Substitutions in an antibody Fv against a TfoX/Sxy family protein

The starting design was an antibody Fv directed at a TfoX/Sxy family protein from Actinomycetes, possibly a single domain of it. All structures and outcomes here were computed, not measured. Numbering runs sequentially along each chain.

Target: MGDDTADRIRAMLPVPWREKAMFGGLSFMVDDKMLLNVRRGGDLLVRVDPERSEKLVAEHGVAVAEMGAGRSMGPSWLTVPAEQFAGDEQLRVWLDEALAFNRQAVAHPRRRR

Starting design: VH: EVQLVESGGGLIQPGGSLRLSCVVSGFTLDDSFISWIRQAPGKGLEWVSVIASGTGAAYADSVKGRFTISRDSSQNTLYLQMNSLRAEDTAVYYCARIFGEIVAWGQGTLVTVSS VL: DIQMTQSPSPLSASVGDRVTITCQASQDISIFLNWYQQKPGKAPKLLIHDATSLEAGVPSRFSGSGSGTDFTFTISSLQPEDIATYYCQQDYSPPSTFGGGTKVEIK

Structure prediction before any mutation:
């Protein structure tokens, strides 16, 4: 279920990542930024370009994620039900959206090691 | 190395307003969930507000409509605008980075609401 | 929102006693439960994350157990420096909510 989804993502990611348990699931971190979270219930929480959010919601019938009932996480955060990534081509769509935003999401100076 | 430093607390009369600031270092605000958490004297920890990466924000029912969380990412600063303050808002206010568990807390800033 | 119920509060014990604090979640939160210690005038300090994982530098007399809805925090032999208030906190679903706290006092 969630473990199978995580294995699929591990097999498909083309960049280095770290994993962190948080938000009731498993977050994949790329370049010290959360790419997505595999929820325990099988859904994905995906971080996307906020300017693409409305289009993705409309095209795929997904929703902006919530912080508890009725509390929007904002347009960068989409909840993607398992049926929307059942096939690997579907999952790749979401990985590509997340990776594209992850590469753009440097809006401020970052501390270097 | 991660640091959060709160400021802006003080003594204010009921109905007044204050703006709290939280200056962060060692991480980028846009990559984190950040929360305001308060503790009334002799009481437990109470979640007040959280801001997600991006623009999503949530509030405890007790402060909804009166408090506004915001950020200035260019200055790595989080704000809590507190309006229509009440005596029950008296507390130490902490800024906290949420990364699953809370890995960093500020030292807190005291807000006292008293006639 | 997920409610966290913590007991006992307060708790009186003698130095050397085994201290046990429980925390119950209003829904299944798997292992997404953390424990904090707070001394007067200080910000809380993380002791245990993910129900059982000790933070670096935390003495081995502290431990956590449980999953789902019922969690236990244990101090195997209470030391004078362990006098503090202890909080559980869930990080399963935002907003991350806290238990009411357990003040541990010397008998």
């Amino acid at each position: 279920m969630g473990d199978d989804t995580a294995d699929r993502i591990r097999a498909m990611l083309p960049v280095p990542w770290r994993e962190k348990a948080m938000f009731g699931g498993l977050s994949f971190m790329v370049d010290d930024k959360m790419l997505l979270n595999v929820r325990r219930g099988g859904d994905l929480l995906v971080r996307v370009d906020p300017e693409r959010s409305e289009k993705l919601v409309a095209e795929h019938g997904v929703a902006v994620a919530e912080m508890g009932a009725g509390r929007s996480m904002g347009p960068s955060w989409l909840t993607v039900p398992a049926e929307q990534f059942a096939g690997d081509e579907q999952l790749r769509v979401w990985l590509d959206e997340a990776l594209a935003f992850n590469r753009q999401a440097v809006a401020h100076p970052r501390r270097r090691r | 190395e991660v640091q959060l430093v709160e400021s802006g607390g003080g003594l204010i009369q009921p109905g007044g307003s204050l703006r709290l600031s939280c200056v962060v270092s060692g991480f980028t605000l846009d990559d984190s969930f950040i929360s305001w958490i308060r503790q009334a004297p002799g009481k437990g920890l109470e979640w007040v507000s959280v801001i997600a990466s991006g623009t999503g924000a949530a509030y405890a029912d007790s402060v909804k409509g009166r408090f506004t969380i915001s950020r200035d990412s260019s200055q790595n600063t989080l704000y809590l605008q507190m309006n229509s303050l009440r005596a029950e808002d008296t507390a130490v206010y902490y800024c906290a980075r949420i990364f699953g568990e809370i890995v960093a807390w500020g030292q807190g800033t005291l807000v006292t609401v008293s006639s | 929102d997920i409610q966290m119920t913590q007991s006992p509060s307060p708790l009186s014990a003698s130095v050397g006693d085994r201290v046990t604090i429980t925390c119950q979640a209003s829904q299944d939160i798997s292992i997404f439960l953390n424990w904090y210690q707070q001394k007067p005038g200080k910000a809380p300090k993380l002791l245990i994350h993910d129900a059982t994982s000790l933070e670096a530098g935390v003495p081995s007399r502290f431990s956590g157990s449980g999953s789902g809805t019922d969690f236990t925090f244990t101090i195997s032999s209470l030391q004078p420096e362990d006098i503090a208030t202890y909080y559980c906190q869930q990080d399963y679903s935002p907003p991350s909510t806290f238990g009411g706290g357990t003040k541990v006092e010397i008998k």

The Fv sat around the target loop carrying F23 and G24. Heavy-chain F33 and I98 lay against target F23, while light-chain D91 and Y92 hydrogen-bonded to the loop's backbone. Heavy-chain F99 and light-chain F32 covered the flanking residues, and CDR-H2 and CDR-L3 converged on target M67. Around this largely nonpolar centre, heavy-chain D31 and E101 formed salt bridges with target R47 and K20, and light-chain D1 and D28 with target R71 and R40. Each mutant was built on, and compared with, the best design so far, called the working design.

1. The predicted effect of heavy-chain T28Y (CDR-H1) and A58N (CDR-H2) on binding was negative. T28 had only grazed target R110, whereas the tyrosine rested on target P109. N58 kept alanine's contact with target R71, reached target M67 and hydrogen-bonded to the backbone of target S72. These added contacts did not explain the decline, and both substitutions were discarded.

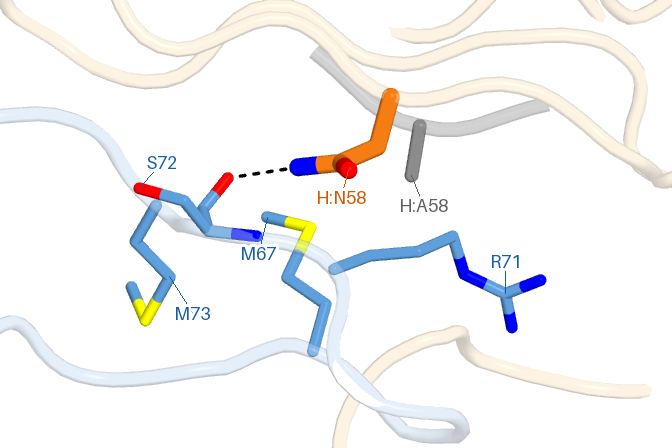
Heavy-chain A58N is shown with the old side chain in gray, the new one in orange and target M67, R71, S72 and M73 in blue. Throughout, dashed lines are the polar contacts of just the one model drawn; a bond that most other predictions lack is treated as absent in the text.

2. As for heavy-chain S53Y (CDR-H2) and F99Y (CDR-H3), the Fv ended up with about the same predicted binding. S53 had touched target W77 and made a backbone hydrogen bond with it; the tyrosine lay against target R47 instead. Y99 covered target K20, M22 and M29 just as phenylalanine had, its hydroxyl finding no evident partner. The working design was unchanged.

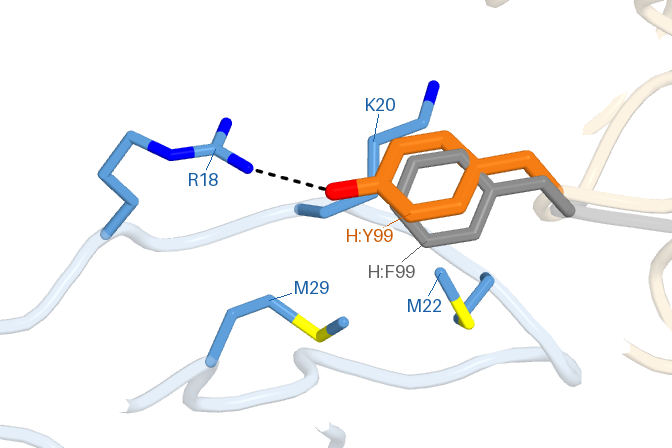
Heavy-chain F99Y is shown with target R18, K20, M22 and M29.

3. As far as modelled binding went, light-chain P94S (CDR-L3) was detrimental. Serine still touched target M67 but lacked proline's backbone hydrogen bond to target G68. Light-chain D1 also lost its salt bridge to target R71, and light-chain D91 its hydrogen bond to target F23. A small polar side chain probably seated the loop less well on this nonpolar surface, and proline stayed.

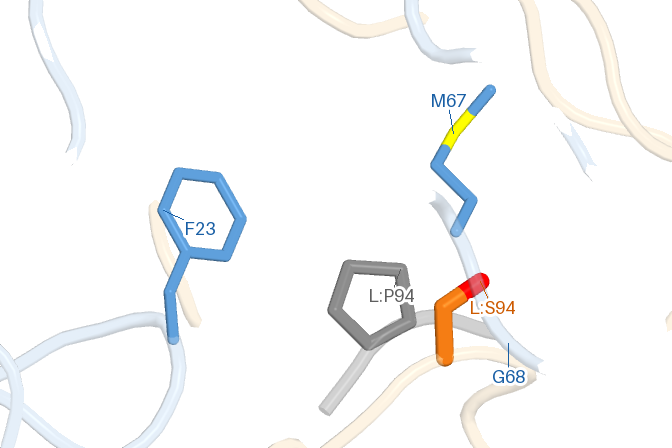
Light-chain P94S is shown with target F23, M67 and G68.

4. With heavy-chain D31N (CDR-H1) and light-chain P94I, the model suggested that the Fv might well bind more avidly. N31 stayed against target K33, exchanged the salt bridge with target R47 for a hydrogen bond, and gained one to the backbone of target V106. An amide can donate to a backbone carbonyl, which a carboxylate cannot. I94 preserved the contacts with target M67 and G68 and extended to target F23, plausibly filling the space between two hydrophobic side chains. Either substitution could have helped, and both entered the working design.

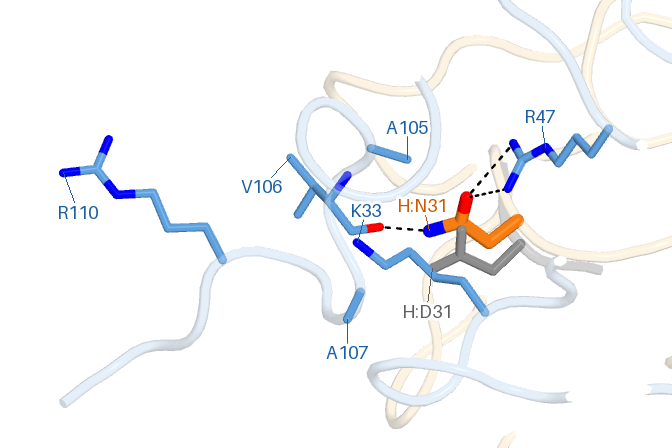
Heavy-chain D31N is shown with target K33, R47, A105, V106, A107 and R110.

5. According to the model, heavy-chain A58P and light-chain D91S (CDR-L3) likely diminished binding greatly. P58 touched target M67 and R71, as alanine did in the working design, but heavy-chain A52 came away from target M67 and M73, and heavy-chain N31 from target V106. S91 kept the backbone hydrogen bond to target F23 and lost the one to G24. Proline may have distorted CDR-H2, or serine may have loosened CDR-L3. Neither was retained.

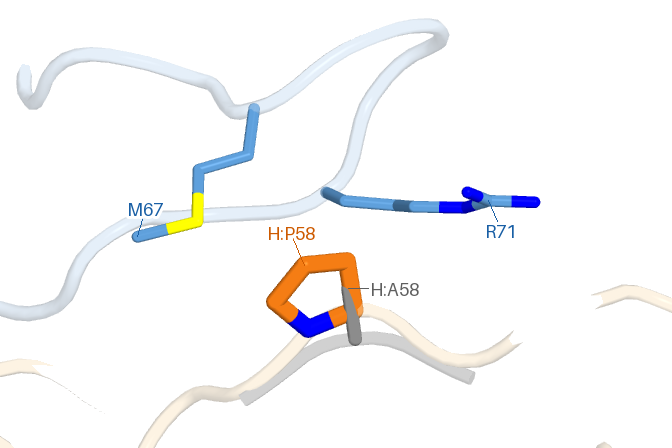
Heavy-chain A58P is shown with target M67 and R71.

6. With heavy-chain G100N (CDR-H3) installed, the Fv was predicted to be a far inferior binder. Glycine had only brushed target M22 and F23. N100 made a backbone hydrogen bond to target K20, but its neighbours shifted: heavy-chain F99 left target K20 and M22 and replaced heavy-chain I98 on target F23. Heavy-chain E101 gained a salt bridge to target R18 while approaching the like-charged target D32. The contacts alone did not account for so large a decline. Glycine stayed.

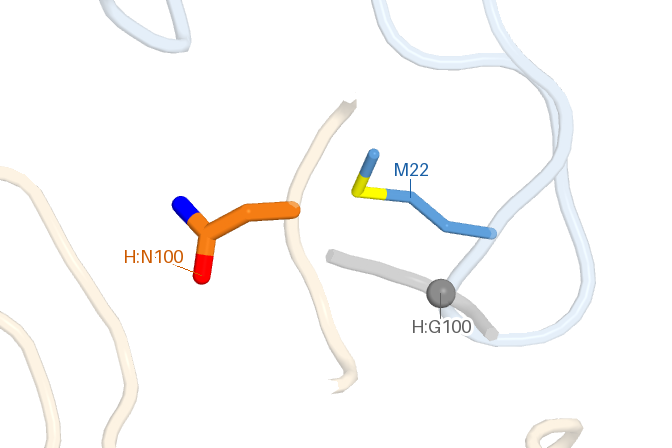
Heavy-chain G100N is shown near target M22, with the old binder laid onto the new pose.

7. The effect of heavy-chain T28S on computed binding was positive. In the working design, threonine had touched target H108 and hydrogen-bonded to the backbone of target A107 and H108. Serine, which lacks threonine's methyl group, held no consistent contact. The gain therefore had no clear structural explanation, but S28 was carried forward.

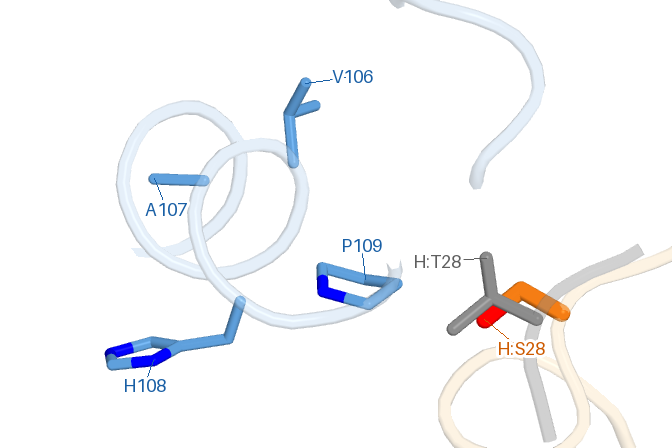
Heavy-chain T28S is shown with target V106, A107, H108 and P109.

8. As for heavy-chain E101L (CDR-H3), the Fv ended up binding worse in the model. Leucine gave up the salt bridge with target K20 for a backbone hydrogen bond to it and contacts with target R18 and M29. CDR-H3 shifted, with F99 leaving target K20 and displacing I98 from target F23. A carboxylate probably suited this basic patch better than a hydrocarbon did, and glutamate stayed.

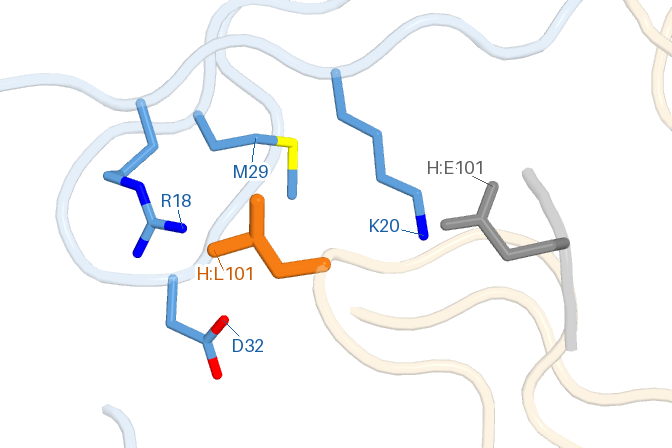
Heavy-chain E101L is shown with target R18, K20, M29 and D32, with the old binder laid onto the new pose.

9. As far as predicted binding went, heavy-chain T55G (CDR-H2) was neutral. Threonine had scarcely reached target P75, and glycine made no lasting contact, so this side chain apparently contributed little. The working design kept T55.

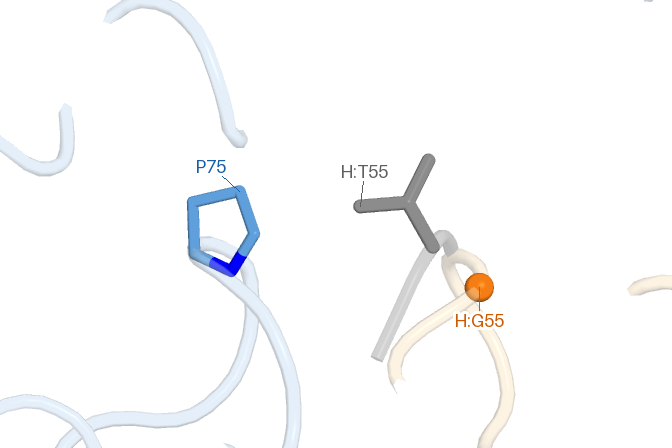
Heavy-chain T55G is shown with target P75.

10. With heavy-chain S53A and G100D, the Fv was expected to bind much as before. Alanine preserved both the packing and the backbone hydrogen bond with target W77, neither of which needed serine's hydroxyl. D100 only skimmed target M22. Heavy-chain F99 moved from target K20 and M22 to F23, and heavy-chain E101 gained a salt bridge to target R18. This resembled the rearrangement in mutant 6, so neither that shift nor the loss of glycine necessarily carried a penalty. The pair was not adopted.

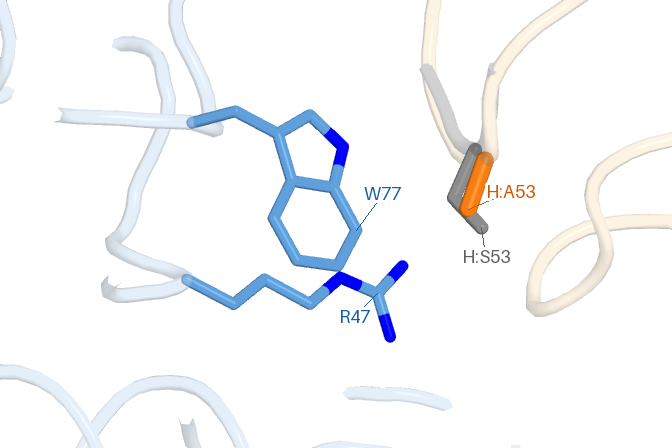
Heavy-chain S53A is shown with target R47 and W77.

11. From what the model said, light-chain S30D (CDR-L1) and I94P likely diminished binding. D30 kept serine's contact with target R40 and added a salt bridge, although light-chain D28 lost its own. Restoring proline left position 94 touching only target M67, without the F23 contact or the G68 hydrogen bond. That loss was a plausible cause, given mutant 4, though it was not tested alone. Both substitutions were set aside.

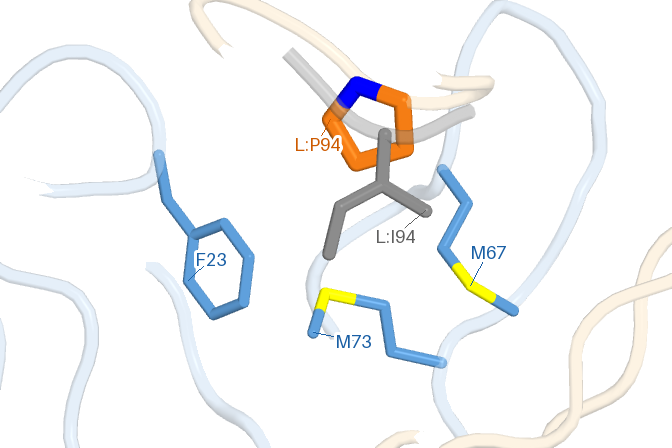
Light-chain I94P is shown with target F23, M67 and M73.

12. With heavy-chain S53A and light-chain S30D installed, the Fv was a superior binder in the prediction. A53 again kept serine's contacts with target W77, and D30 again took over the salt bridge to target R40 from light-chain D28. A methyl group may have suited the tryptophan ring, and D30 may have been better placed for the arginine, but their contributions could not be separated. Both joined the working design. Their success here also pointed towards I94P as the liability in mutant 11.

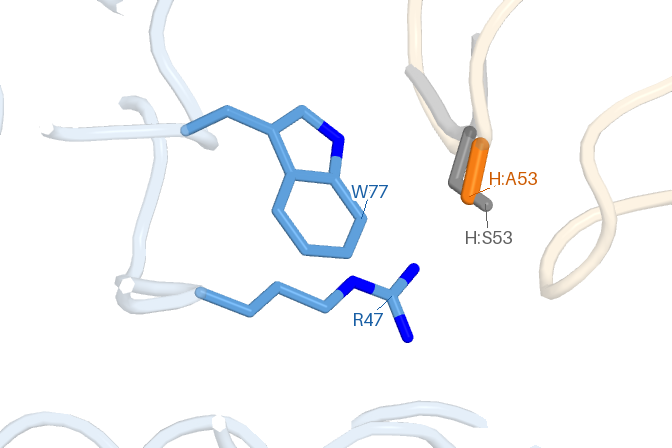
Heavy-chain S53A is shown beside target R47 and W77.

13. The modelled effect of heavy-chain F99P on binding was neutral. Proline abandoned target K20, M22 and M29 and settled on target F23, while heavy-chain F33 lost contact with target F23 and M67. Heavy-chain E101 made closer contact with target K20 and gained a salt bridge to target R18, which may have compensated. An aromatic ring thus seemed dispensable at position 99, although the working design kept it.

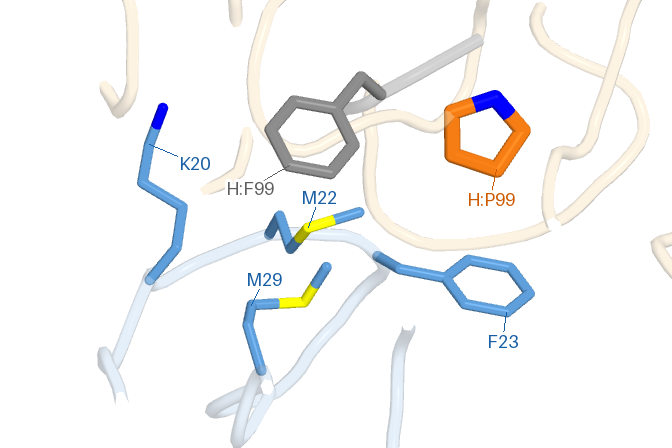
Heavy-chain F99P is shown with target K20, M22, F23 and M29.

14. As for heavy-chain N31W and light-chain F32H (CDR-L1), the Fv ended up with far worse predicted binding. Tryptophan spread over target K33, R47, F101 and A105 but lost asparagine's hydrogen bonds to target R47 and V106. The more polar H32 kept target A21, M22 and G24 but no longer reached G25. Heavy-chain F33 and A58 also left target M67. Bulk at position 31 may have disturbed the pose, or histidine may have been a poor substitute for phenylalanine. Both were discarded.

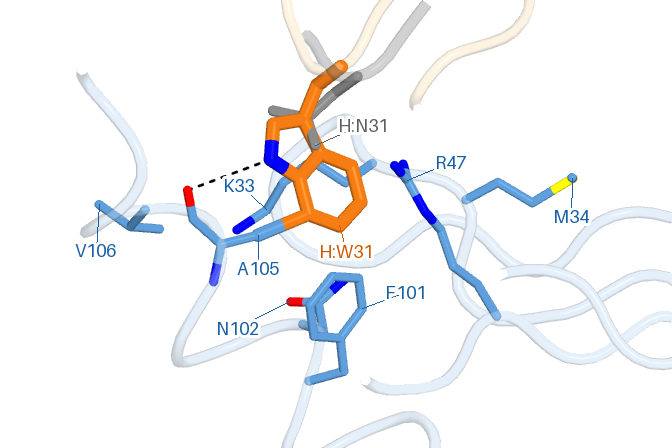
Heavy-chain N31W is shown with target K33, M34, R47, F101, N102, A105 and V106.

15. As far as computed binding went, light-chain Y92E (CDR-L3) was neutral. Glutamate lost the ring's contact with target G24 but kept the backbone hydrogen bond. It formed a salt bridge with target R40, as did light-chain D28, while light-chain D30 lost its bridge. The arginine seemed simply to change partners, and tyrosine stayed.

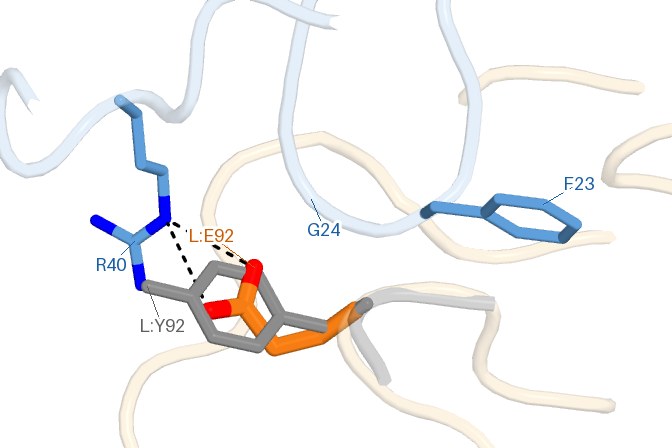
Light-chain Y92E is shown with target F23, G24 and R40.

16. With heavy-chain F33R (CDR-H1) and light-chain I94V, the Fv was predicted to bind much less avidly. F33 had nestled among target F23, M67, M73 and W77, and I94 had met target F23, M67 and G68. The mutant could not be placed reliably, so its contacts were unknown. A charge in that hydrophobic cluster seemed a likelier cause than the modest shortening to valine, but neither was tested alone. Neither was kept.

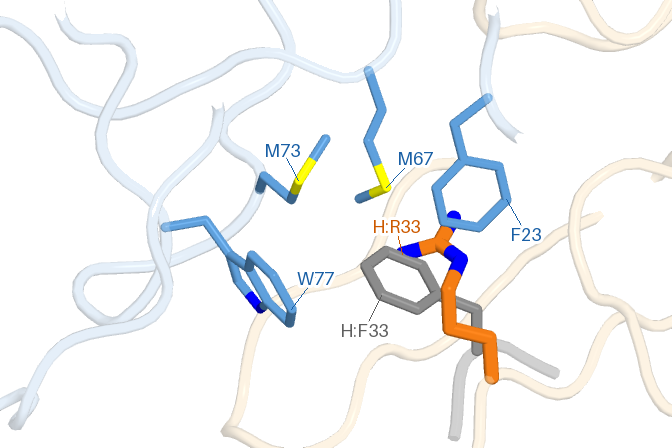
Heavy-chain F33R is shown with target F23, M67, M73 and W77, with the mutant laid onto the earlier design's pose.

17. The model indicated that light-chain F32T likely diminished binding. Phenylalanine had spanned target A21, M22, G24 and G25, whereas threonine reached only G24. Heavy-chain F33 and V50 also lost target M67. Glycines leave the backbone exposed, and a broad nonpolar ring probably covered that surface better than a short polar side chain. Phenylalanine stayed.

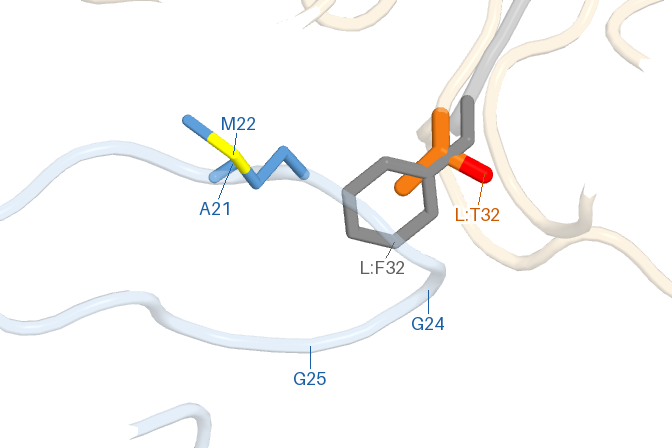
Light-chain F32T is shown with target A21, M22, G24 and G25.

The best design overall was mutant 12, carrying heavy-chain T28S, D31N and S53A and light-chain S30D and P94I. Its interface was modelled with confidence, with heavy-chain S28 now resting on target H108, and its predicted binding was far better than that of the starting design.

Final design: VH: EVQLVESGGGLIQPGGSLRLSCVVSGFSLDNSFISWIRQAPGKGLEWVSVIAAGTGAAYADSVKGRFTISRDSSQNTLYLQMNSLRAEDTAVYYCARIFGEIVAWGQGTLVTVSS VL: DIQMTQSPSPLSASVGDRVTITCQASQDIDIFLNWYQQKPGKAPKLLIHDATSLEAGVPSRFSGSGSGTDFTFTISSLQPEDIATYYCQQDYSIPSTFGGGTKVEIK

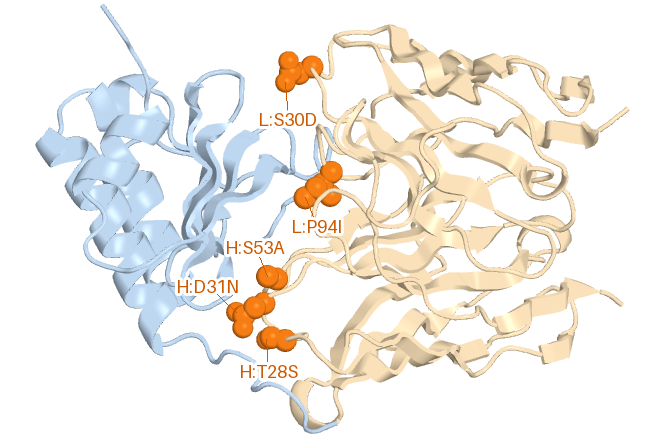
The whole final complex is shown with the target in pale blue, the binder in pale orange and the side chains that differ from the start as orange spheres.

Against this target, the predictions favored nonpolar cover for F23, M67, M73 and W77, supplied chiefly by heavy-chain F33 and light-chain I94, with small alanines at heavy-chain 52, 53 and 58. They favored phenylalanine at light-chain 32 over target A21 to G25, and intact backbone hydrogen bonds from CDR-L3 to target F23, G24 and G68. At the rim, the preferred design had an acid at heavy-chain 101 for target K20, an acid at light-chain 30 for target R40, a neutral amide at heavy-chain 31 and serine at heavy-chain 28. Heavy-chain 55 and 99 and light-chain 92 tolerated the changes tried.

The substitutions to avoid, on predictions that isolated them, were light-chain P94S and F32T and heavy-chain G100N and E101L. Heavy-chain F33R, N31W and A58P were suspect, but appeared only in pairs. Extra contacts at the rim did not reliably improve predicted binding, and an additional acid near target R40 tended to displace a salt bridge already there.